# Changes to a minibinder against Nicotiana F-box/LRR-repeat protein 23

The target was Nicotiana F-box/LRR-repeat protein 23, or possibly one domain of it: MLEELSLTHTDITIEGIEALGRSCPRLKSFELNSIYCKEDGKDDEALAIAKNLPTLHHLRLIGNSMTKEGLQAILDGCPNLVSLDLRLCYDLTLLIALISGRFSRQIKHVKNPFDSLEGFKYAFAYAYP

The starting binder had 75 residues: SSLLLDLSIKAAREQARRRLYLKRMELRAKGITIEEDVTYDFGVDESGDIVVSSWTAELRDENGNLLASKSRKLL

In silico complex, binder last:
């Protein structure tokens, strides 16, 4: 049974996330890393994850365009999260205080929007010359 | 809270750079030399700290003609 899935620069649809939740009920680790920003539906992925992947322990969303609403939905919908990687999620910067307060209750390992991509396999794609 | 302001400026700058990347590539492919300029407005967040409230990024040619502009409100 699939427990880990990593997607980088992939156009997964909301229907794809829903299907993932149905097909992989033991999924514990999910990565959905984005190189380009979304202009519309910025929270759609976060909301779909929150609704369909409640069993996650590890979530990486490097470069995600979600707002605080999307993040709050994830925190509510994924109560088992142990680690959360929000590097380059710059739309969340004004929530540093909120992130700190809520994360300390549930999530032991958090990477914030400003943490370095050192060691990340696809760090080279995030230079934006 | 000067640390929070500095971080909000850095975040706004990185947002602008990332969101204009494809447009910079498009203009460069046309052989246009571009200059990018980012300006910031400031406001007060829920905690009373001063942060960037919006940014505007502009791409101009060597003659100063506006080629593209993008703005984002953060508060």
């Amino acid at each position: 049974m699939l427990e880990e899935l990593s997607l980088t620069h992939t156009d997964i649809t909301i229907e794809g996330i829903e299907a993932l939740g149905r097909s992989c009920p033991r999924l514990k680790s999910f990565e959905l890393n984005s190189i380009y920003c979304k202009e519309d539906g910025k929270d759609d992925e976060a909301l779909a994850i929150a609704k369909n992947l409640p069993t996650l322990h590890h979530l990486r969303l490097i470069g995600n365009s979600m707002t605080k609403e999307g993040l709050q939905a994830i925190l509510d919908g994924c109560p088992n999260l142990v680690s959360l990687d929000l590097r380059l999620c710059y739309d969340l910067t004004l929530l540093i205080a909120l992130i700190s307060g809520r994360f300390s209750r549930q999530i032991k390992h958090v990477k914030n929007p400003f943490d370095s991509l050192e060691g990340f396999k696809y760090a080279f794609a995030y230079a934006y010359p | 809270s000067s640390l929070l302001l500095d971080l909000s400026i850095k975040a706004a700058r990185e947002q602008a750079r990332r969101r204009l990347y494809l447009k910079r590539m498009e203009l460069r492919a046309k052989g246009i030399t571009i200059e990018e300029d980012v300006t910031y407005d400031f406001g007060v967040d829920e905690s009373g700290d001063i942060v960037v409230s919006s940014w505007t990024a502009e791409l101009r040619d060597e003659n100063g003609n506006l080629l593209a502009s993008k703005s984002r409100k953060l508060l």

The site comprised target loops around Tyr36, Gly63, Phe114 and Pro129, and a helical patch bearing Tyr90 and Asp91. The binder laid its first helix across this surface, while its third strand reached the target's Glu39, Lys42 and Asp91. Every structure was computed, and every outcome was inferred from those models rather than measured.

1. L7I with R72K was predicted to be harmful, so the starting design remained the running best. On the binder helix, Ile7 lay against target Phe114 as leucine had. On the third strand, Lys72 kept the salt bridge to target Asp91 but stopped packing against target Lys42 while staying near its like charge. Neither change was tested alone.

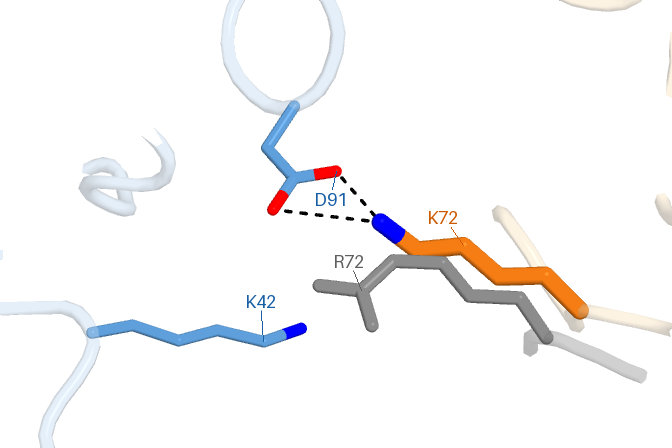
R72K beside target Lys42 and Asp91, with the old side chain gray, the new one orange and target residues blue. Only one of the repeated predictions is pictured each time, with dashes for its possible hydrogen bonds; the text counts only contacts that most of the models share.

2. R17N with R18K was predicted to be very harmful. In the binder helix, Arg17 had hydrogen-bonded to the backbone of target Tyr128, and Arg18 to that of target Ser34, Ile35 and Gly63. The altered binder could not be placed reliably, perhaps because asparagine lacks arginine's reach and lysine its broad array of donors.

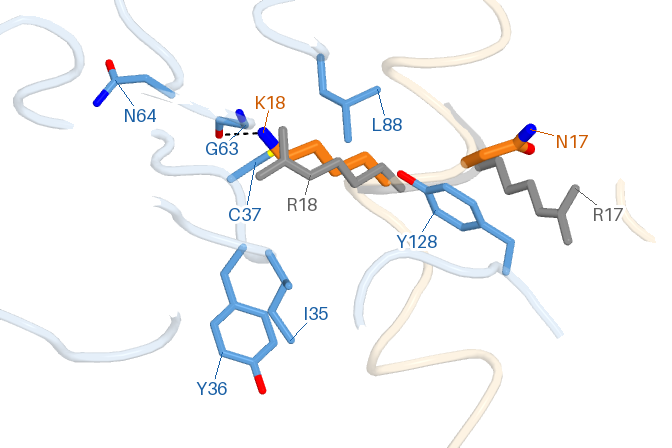
R17N and R18K among target residues including Ile35, Gly63 and Tyr128.

3. L22K with K70H was predicted to be helpful, and both changes were carried forward. On the binder helix, Lys22 rested against target Tyr36 as leucine had. On the third strand, His70 only grazed target Glu39, where lysine had formed a salt bridge. These contacts did not explain the gain.

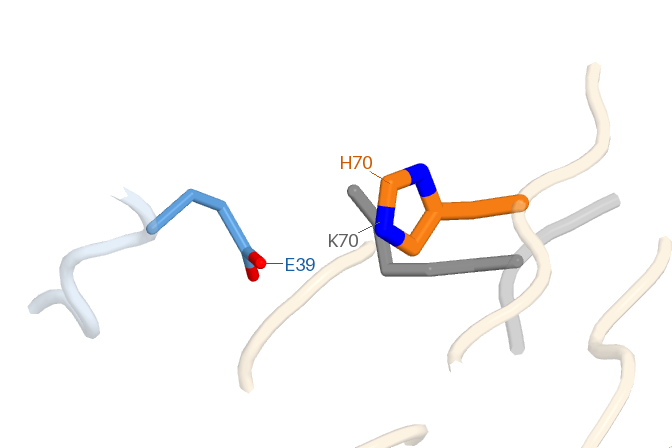
K70H next to target Glu39.

4. The helix change A11V was predicted to be harmful. Binder Ala11 had sat against target Tyr90 and Thr93; valine kept Tyr90 and exchanged Thr93 for Phe114. Binder Arg72 gained a salt bridge to target Glu39, but a bulkier, beta-branched residue may have suited this helical position less well.

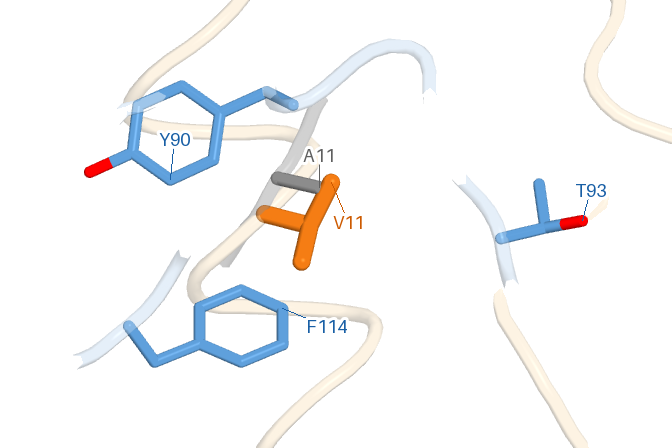
A11V with target Tyr90, Thr93 and Phe114.

5. R17I was predicted to be strongly harmful. Binder Ile17 touched target Tyr128, but its hydrocarbon side chain could not replace arginine's hydrogen bond to that residue's backbone. Nonpolar contact alone was apparently insufficient here.

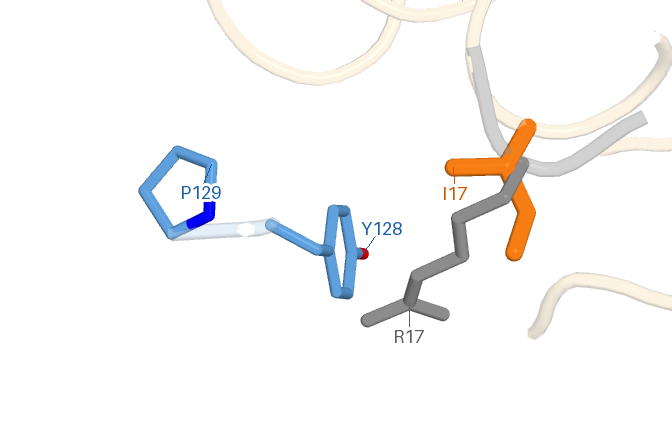
R17I near target Tyr128 and Pro129.

6. Together, R18I and R19H were predicted to be very harmful. Binder Ile18 met target Tyr36, Tyr90 and Tyr128 but gave up arginine's hydrogen bonds, including those to the target backbone at Ile35, Gly63 and Leu88. Next along the helix, His19 stayed against target Cys37 and replaced the salt bridge to Glu39 with a hydrogen bond. Binder Tyr21 also lost contact with target Tyr36 and Pro129.

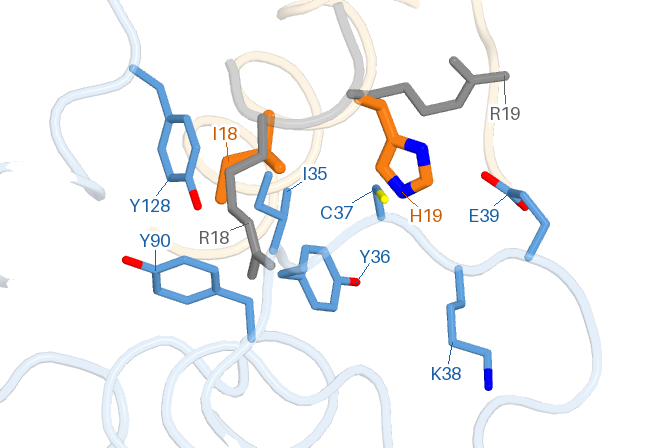
R18I and R19H among target residues including Tyr36, Cys37, Glu39 and Tyr90.

7. On its own, R18M was predicted to be harmful. Methionine fitted against target Ile35, Tyr36, Gly63 and Tyr90 without arginine's hydrogen bonds, suggesting that filling the space was only part of this residue's job. Binder Arg19 also lost its salt bridge to target Glu39, and binder Arg24 its bond to the backbone of target Tyr128.

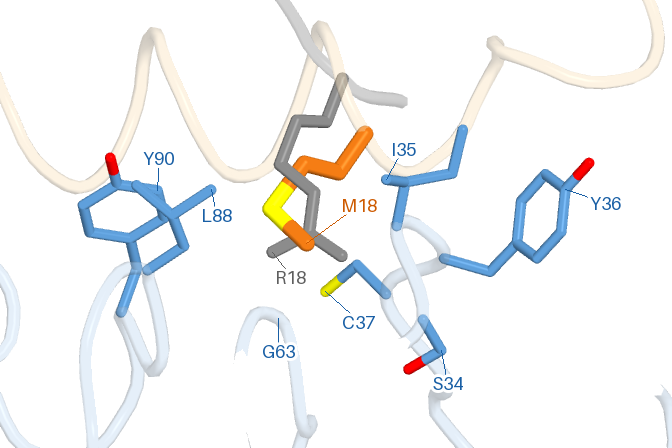
R18M with target residues including Ile35, Tyr36, Gly63 and Tyr90.

8. K10P was predicted to be severely harmful. Binder Lys10 had leaned on target Phe114, and with proline no dependable binding arrangement emerged. Proline lacks the amide hydrogen that a helix uses, so it probably disturbed the main contact helix.

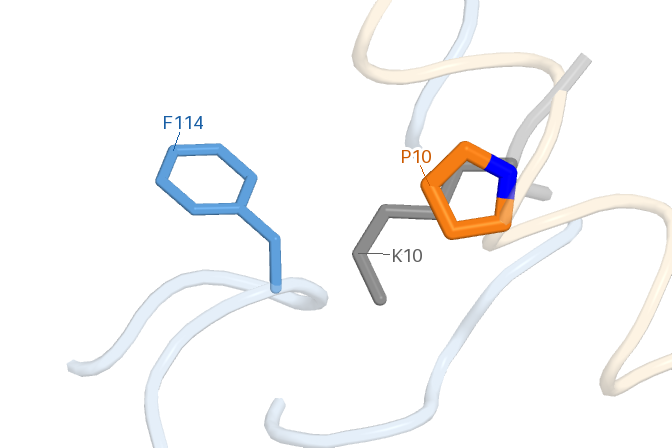
K10P beside target Phe114.

9. The change E14F was predicted to be very harmful. Glu14, on the binder helix, had lain against target Tyr90, whereas the phenylalanine variant could not be docked with confidence. A large, rigid ring may have been too much for that space.

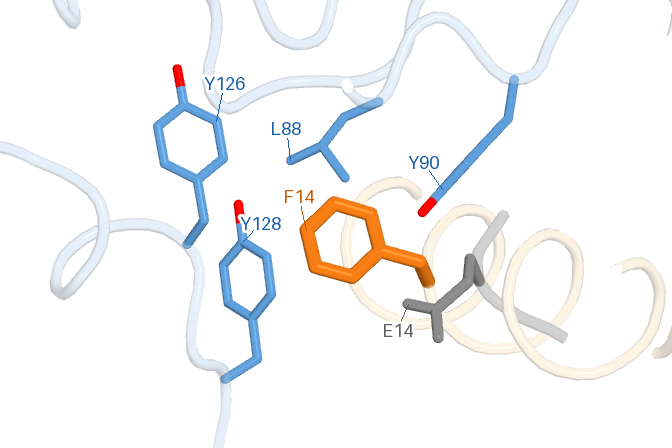
E14F amid target Leu88, Tyr90, Tyr126 and Tyr128.

10. At the same position, E14N was predicted to be helpful and entered the running best. Binder Asn14 kept the contact with target Tyr90 and added a hydrogen bond to the backbone of target Tyr126, a plausible advantage of a short, neutral amide. The binder shifted, bringing its Arg17 onto target Pro129 and its Arg18 against target Ile35. In exchange, binder Lys10, Ala11 and Gln15 lost their respective contacts with target Phe114, Thr93 and Asp91.

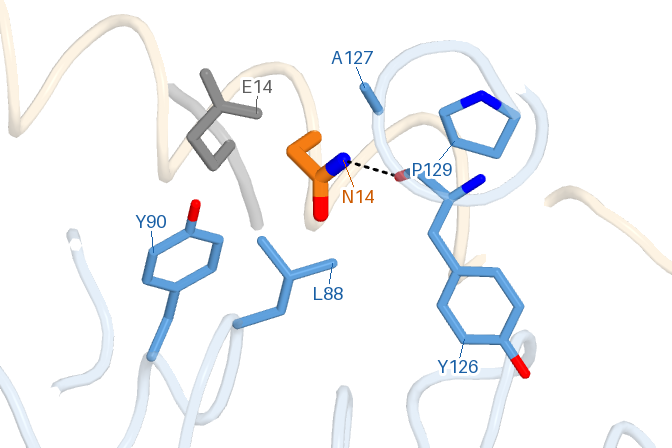
E14N with target residues including Tyr90, Tyr126 and Pro129.

11. R18M, repeated on the new running best, was predicted to be strongly harmful. Binder Arg18 had been hydrogen-bonding to the target backbone at Ser34, Ile35, Gly63 and Leu88. With methionine the binder's placement became uncertain, consistent with that network serving as an anchor.

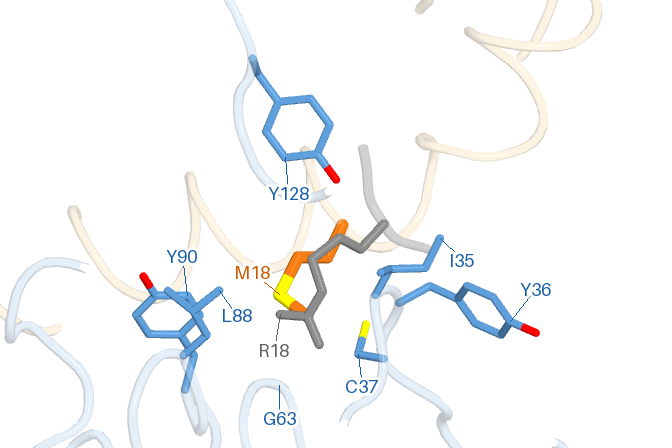
R18M among target residues including Ile35, Cys37, Gly63 and Leu88.

12. The pair Q15R and R19S was predicted to be harmful. On the binder helix, Arg15 retained glutamine's contact with target Tyr90 and added a salt bridge to Asp91. Binder Ser19 made no lasting contact, whereas arginine had hydrogen-bonded to target Tyr36. That loss may have outweighed the new bridge, although the changes were not separated.

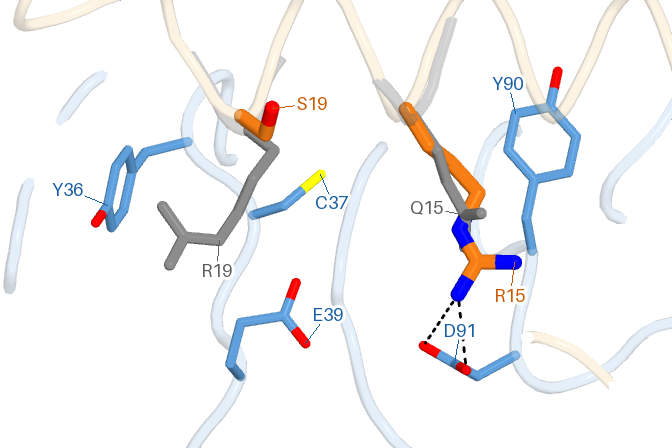
Q15R and R19S near target residues including Tyr36, Tyr90 and Asp91.

13. Q15H combined with K22A was predicted to be very harmful. Binder His15 touched target Cys37 as well as Tyr90, and binder Ala22 still reached target Tyr36. Hydrogen bonds from binder Arg18 to the target's Ser34 backbone and from binder His70 to target Glu39 disappeared, while binder Arg72 gained a bridge to Glu39. These modest differences did not readily explain so large a drop.

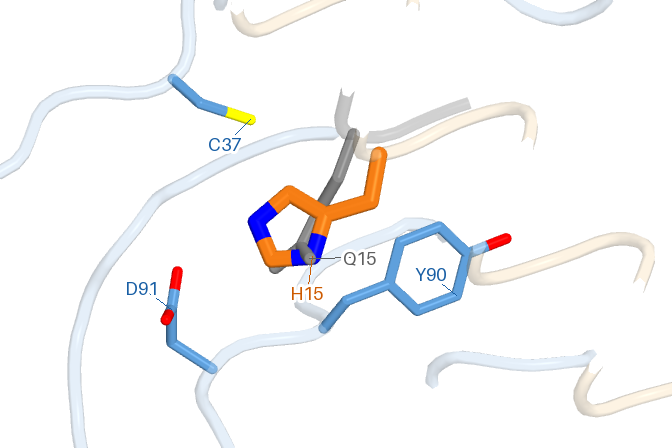
Q15H beside target Cys37, Tyr90 and Asp91.

14. A11I was predicted to be harmful. Isoleucine met target Tyr90 and Phe114 just as alanine had, and binder Arg18 gained a main-chain hydrogen bond with target Cys37. No lost contact accounted for the result, but as with valine, bulk or beta-branching within the helix was a plausible cause.

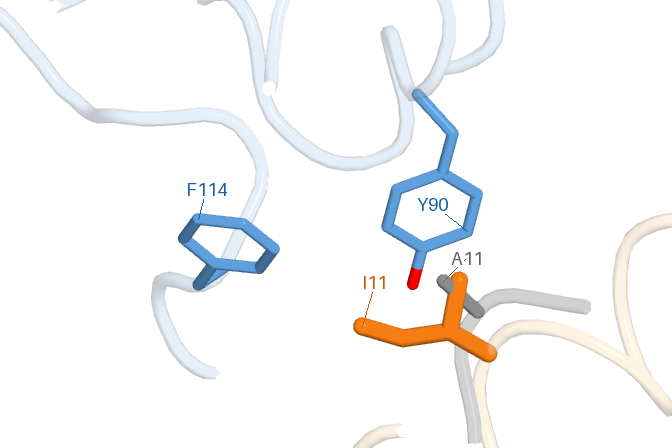
A11I with target Tyr90 and Phe114.

15. R17K was predicted to be severely harmful. Binder Arg17 had rested on target Pro129 and bonded to its backbone; lysine lay against target Tyr128 instead. Binder Arg18 and Arg24 also lost their hold on Pro129, although binder Gln15 regained its bond to target Asp91. Positive charge alone seemed unable to replace the guanidinium group.

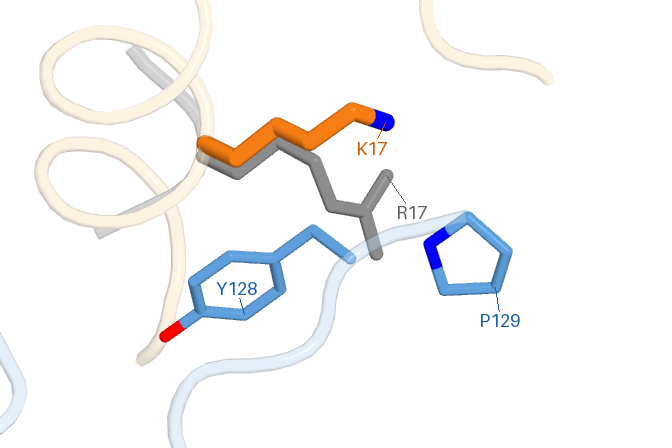
R17K next to target Tyr128 and Pro129.

16. Making Q15R and R17N together was predicted to be very harmful. Binder Gln15 had contacted target Tyr90, and binder Arg17 target Pro129, but the variant gave no trustworthy complex. The other results at position 17 made the loss of that arginine the likelier cause.

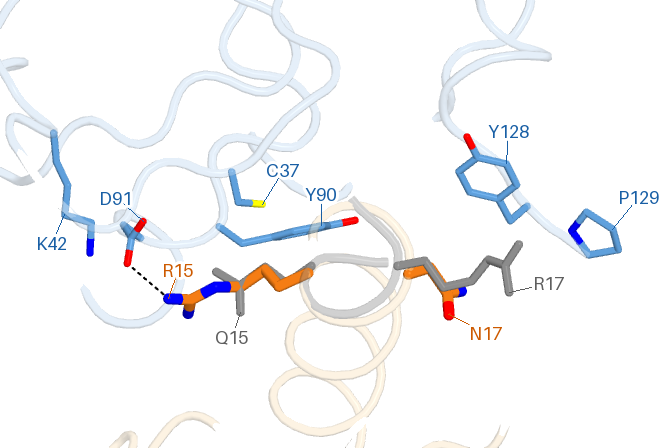
Q15R and R17N among target residues including Tyr90, Asp91 and Pro129.

17. K22R with R72I was predicted to be strongly harmful. Binder Lys22 had lain on target Tyr36, while binder Arg72 had touched target Glu39 and paired with Asp91. The new binding geometry was too uncertain to read. Removing a positive charge from beside those acids may have contributed.

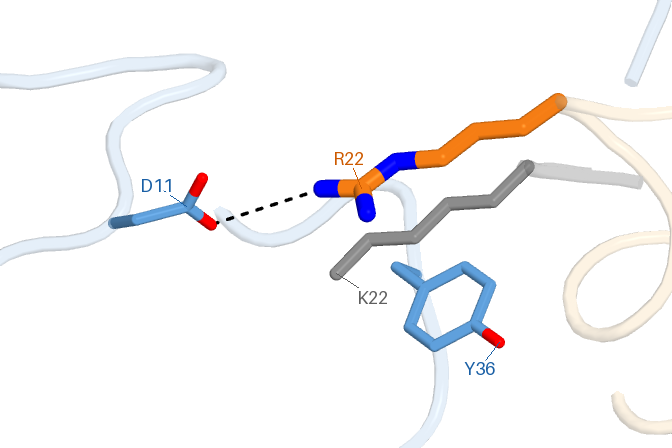
K22R with target Asp11 and Tyr36.

18. R19Y was predicted to be helpful and was kept. Binder Arg19 had hydrogen-bonded to target Tyr36; tyrosine instead lay along target Cys37, Lys38 and Glu39 and hydrogen-bonded to Lys42 and Asp91. A ring tipped with a hydroxyl that both donates and accepts probably suited this patch of mixed charge. Binder Arg18 traded its bonds to the target's Ser34 and Ile35 backbone for contact with Tyr36 and a main-chain bond with Cys37, and binder Arg72 gained a salt bridge to target Glu39.

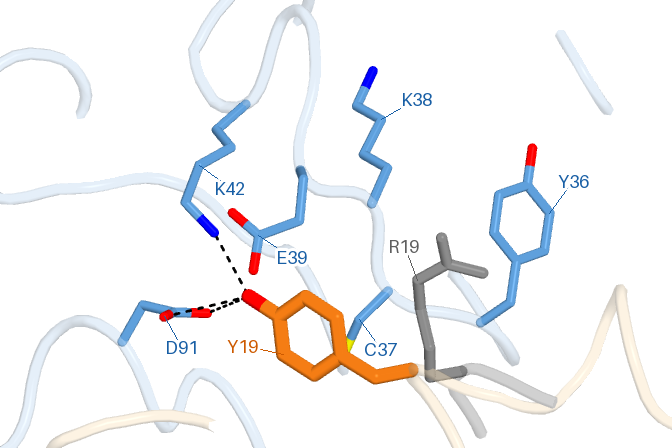
R19Y with target residues including Cys37, Lys38, Glu39, Lys42 and Asp91.

The best design overall carried E14N, R19Y, L22K and K70H, and was predicted to be far better than the start, with a confidently modelled interface: SSLLLDLSIKAARNQARRYLYKKRMELRAKGITIEEDVTYDFGVDESGDIVVSSWTAELRDENGNLLASHSRKLL

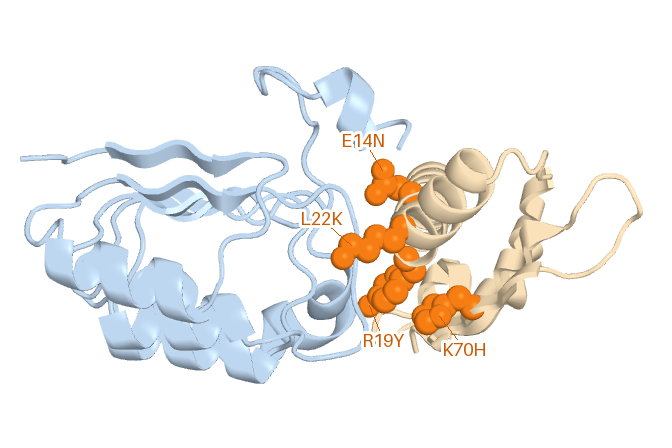
The whole final complex, with the target pale blue, the binder pale orange and side chains that differ from the start as orange spheres.

Against this target, the predictions favored a binder helix that offered hydrogen bonds to exposed target backbone. Binder Arg18 reached target Gly63 and Leu88, and binder Arg17 held target Pro129 alongside binder Arg24; every design that replaced Arg17 or Arg18 fared worse. Beside target Tyr90, the models preferred a small alanine at binder position 11 and a short, polar asparagine at 14. At 19 they preferred a tyrosine spanning the target's Cys37 loop and Asp91. Binder Gln15, Lys22, His70 and Arg72 completed the favored set, though they were only ever changed in pairs. The predictions argued against hydrophobic residues or lysine at 17 and 18, beta-branched bulk at 11, phenylalanine at 14 and proline within the contact helix.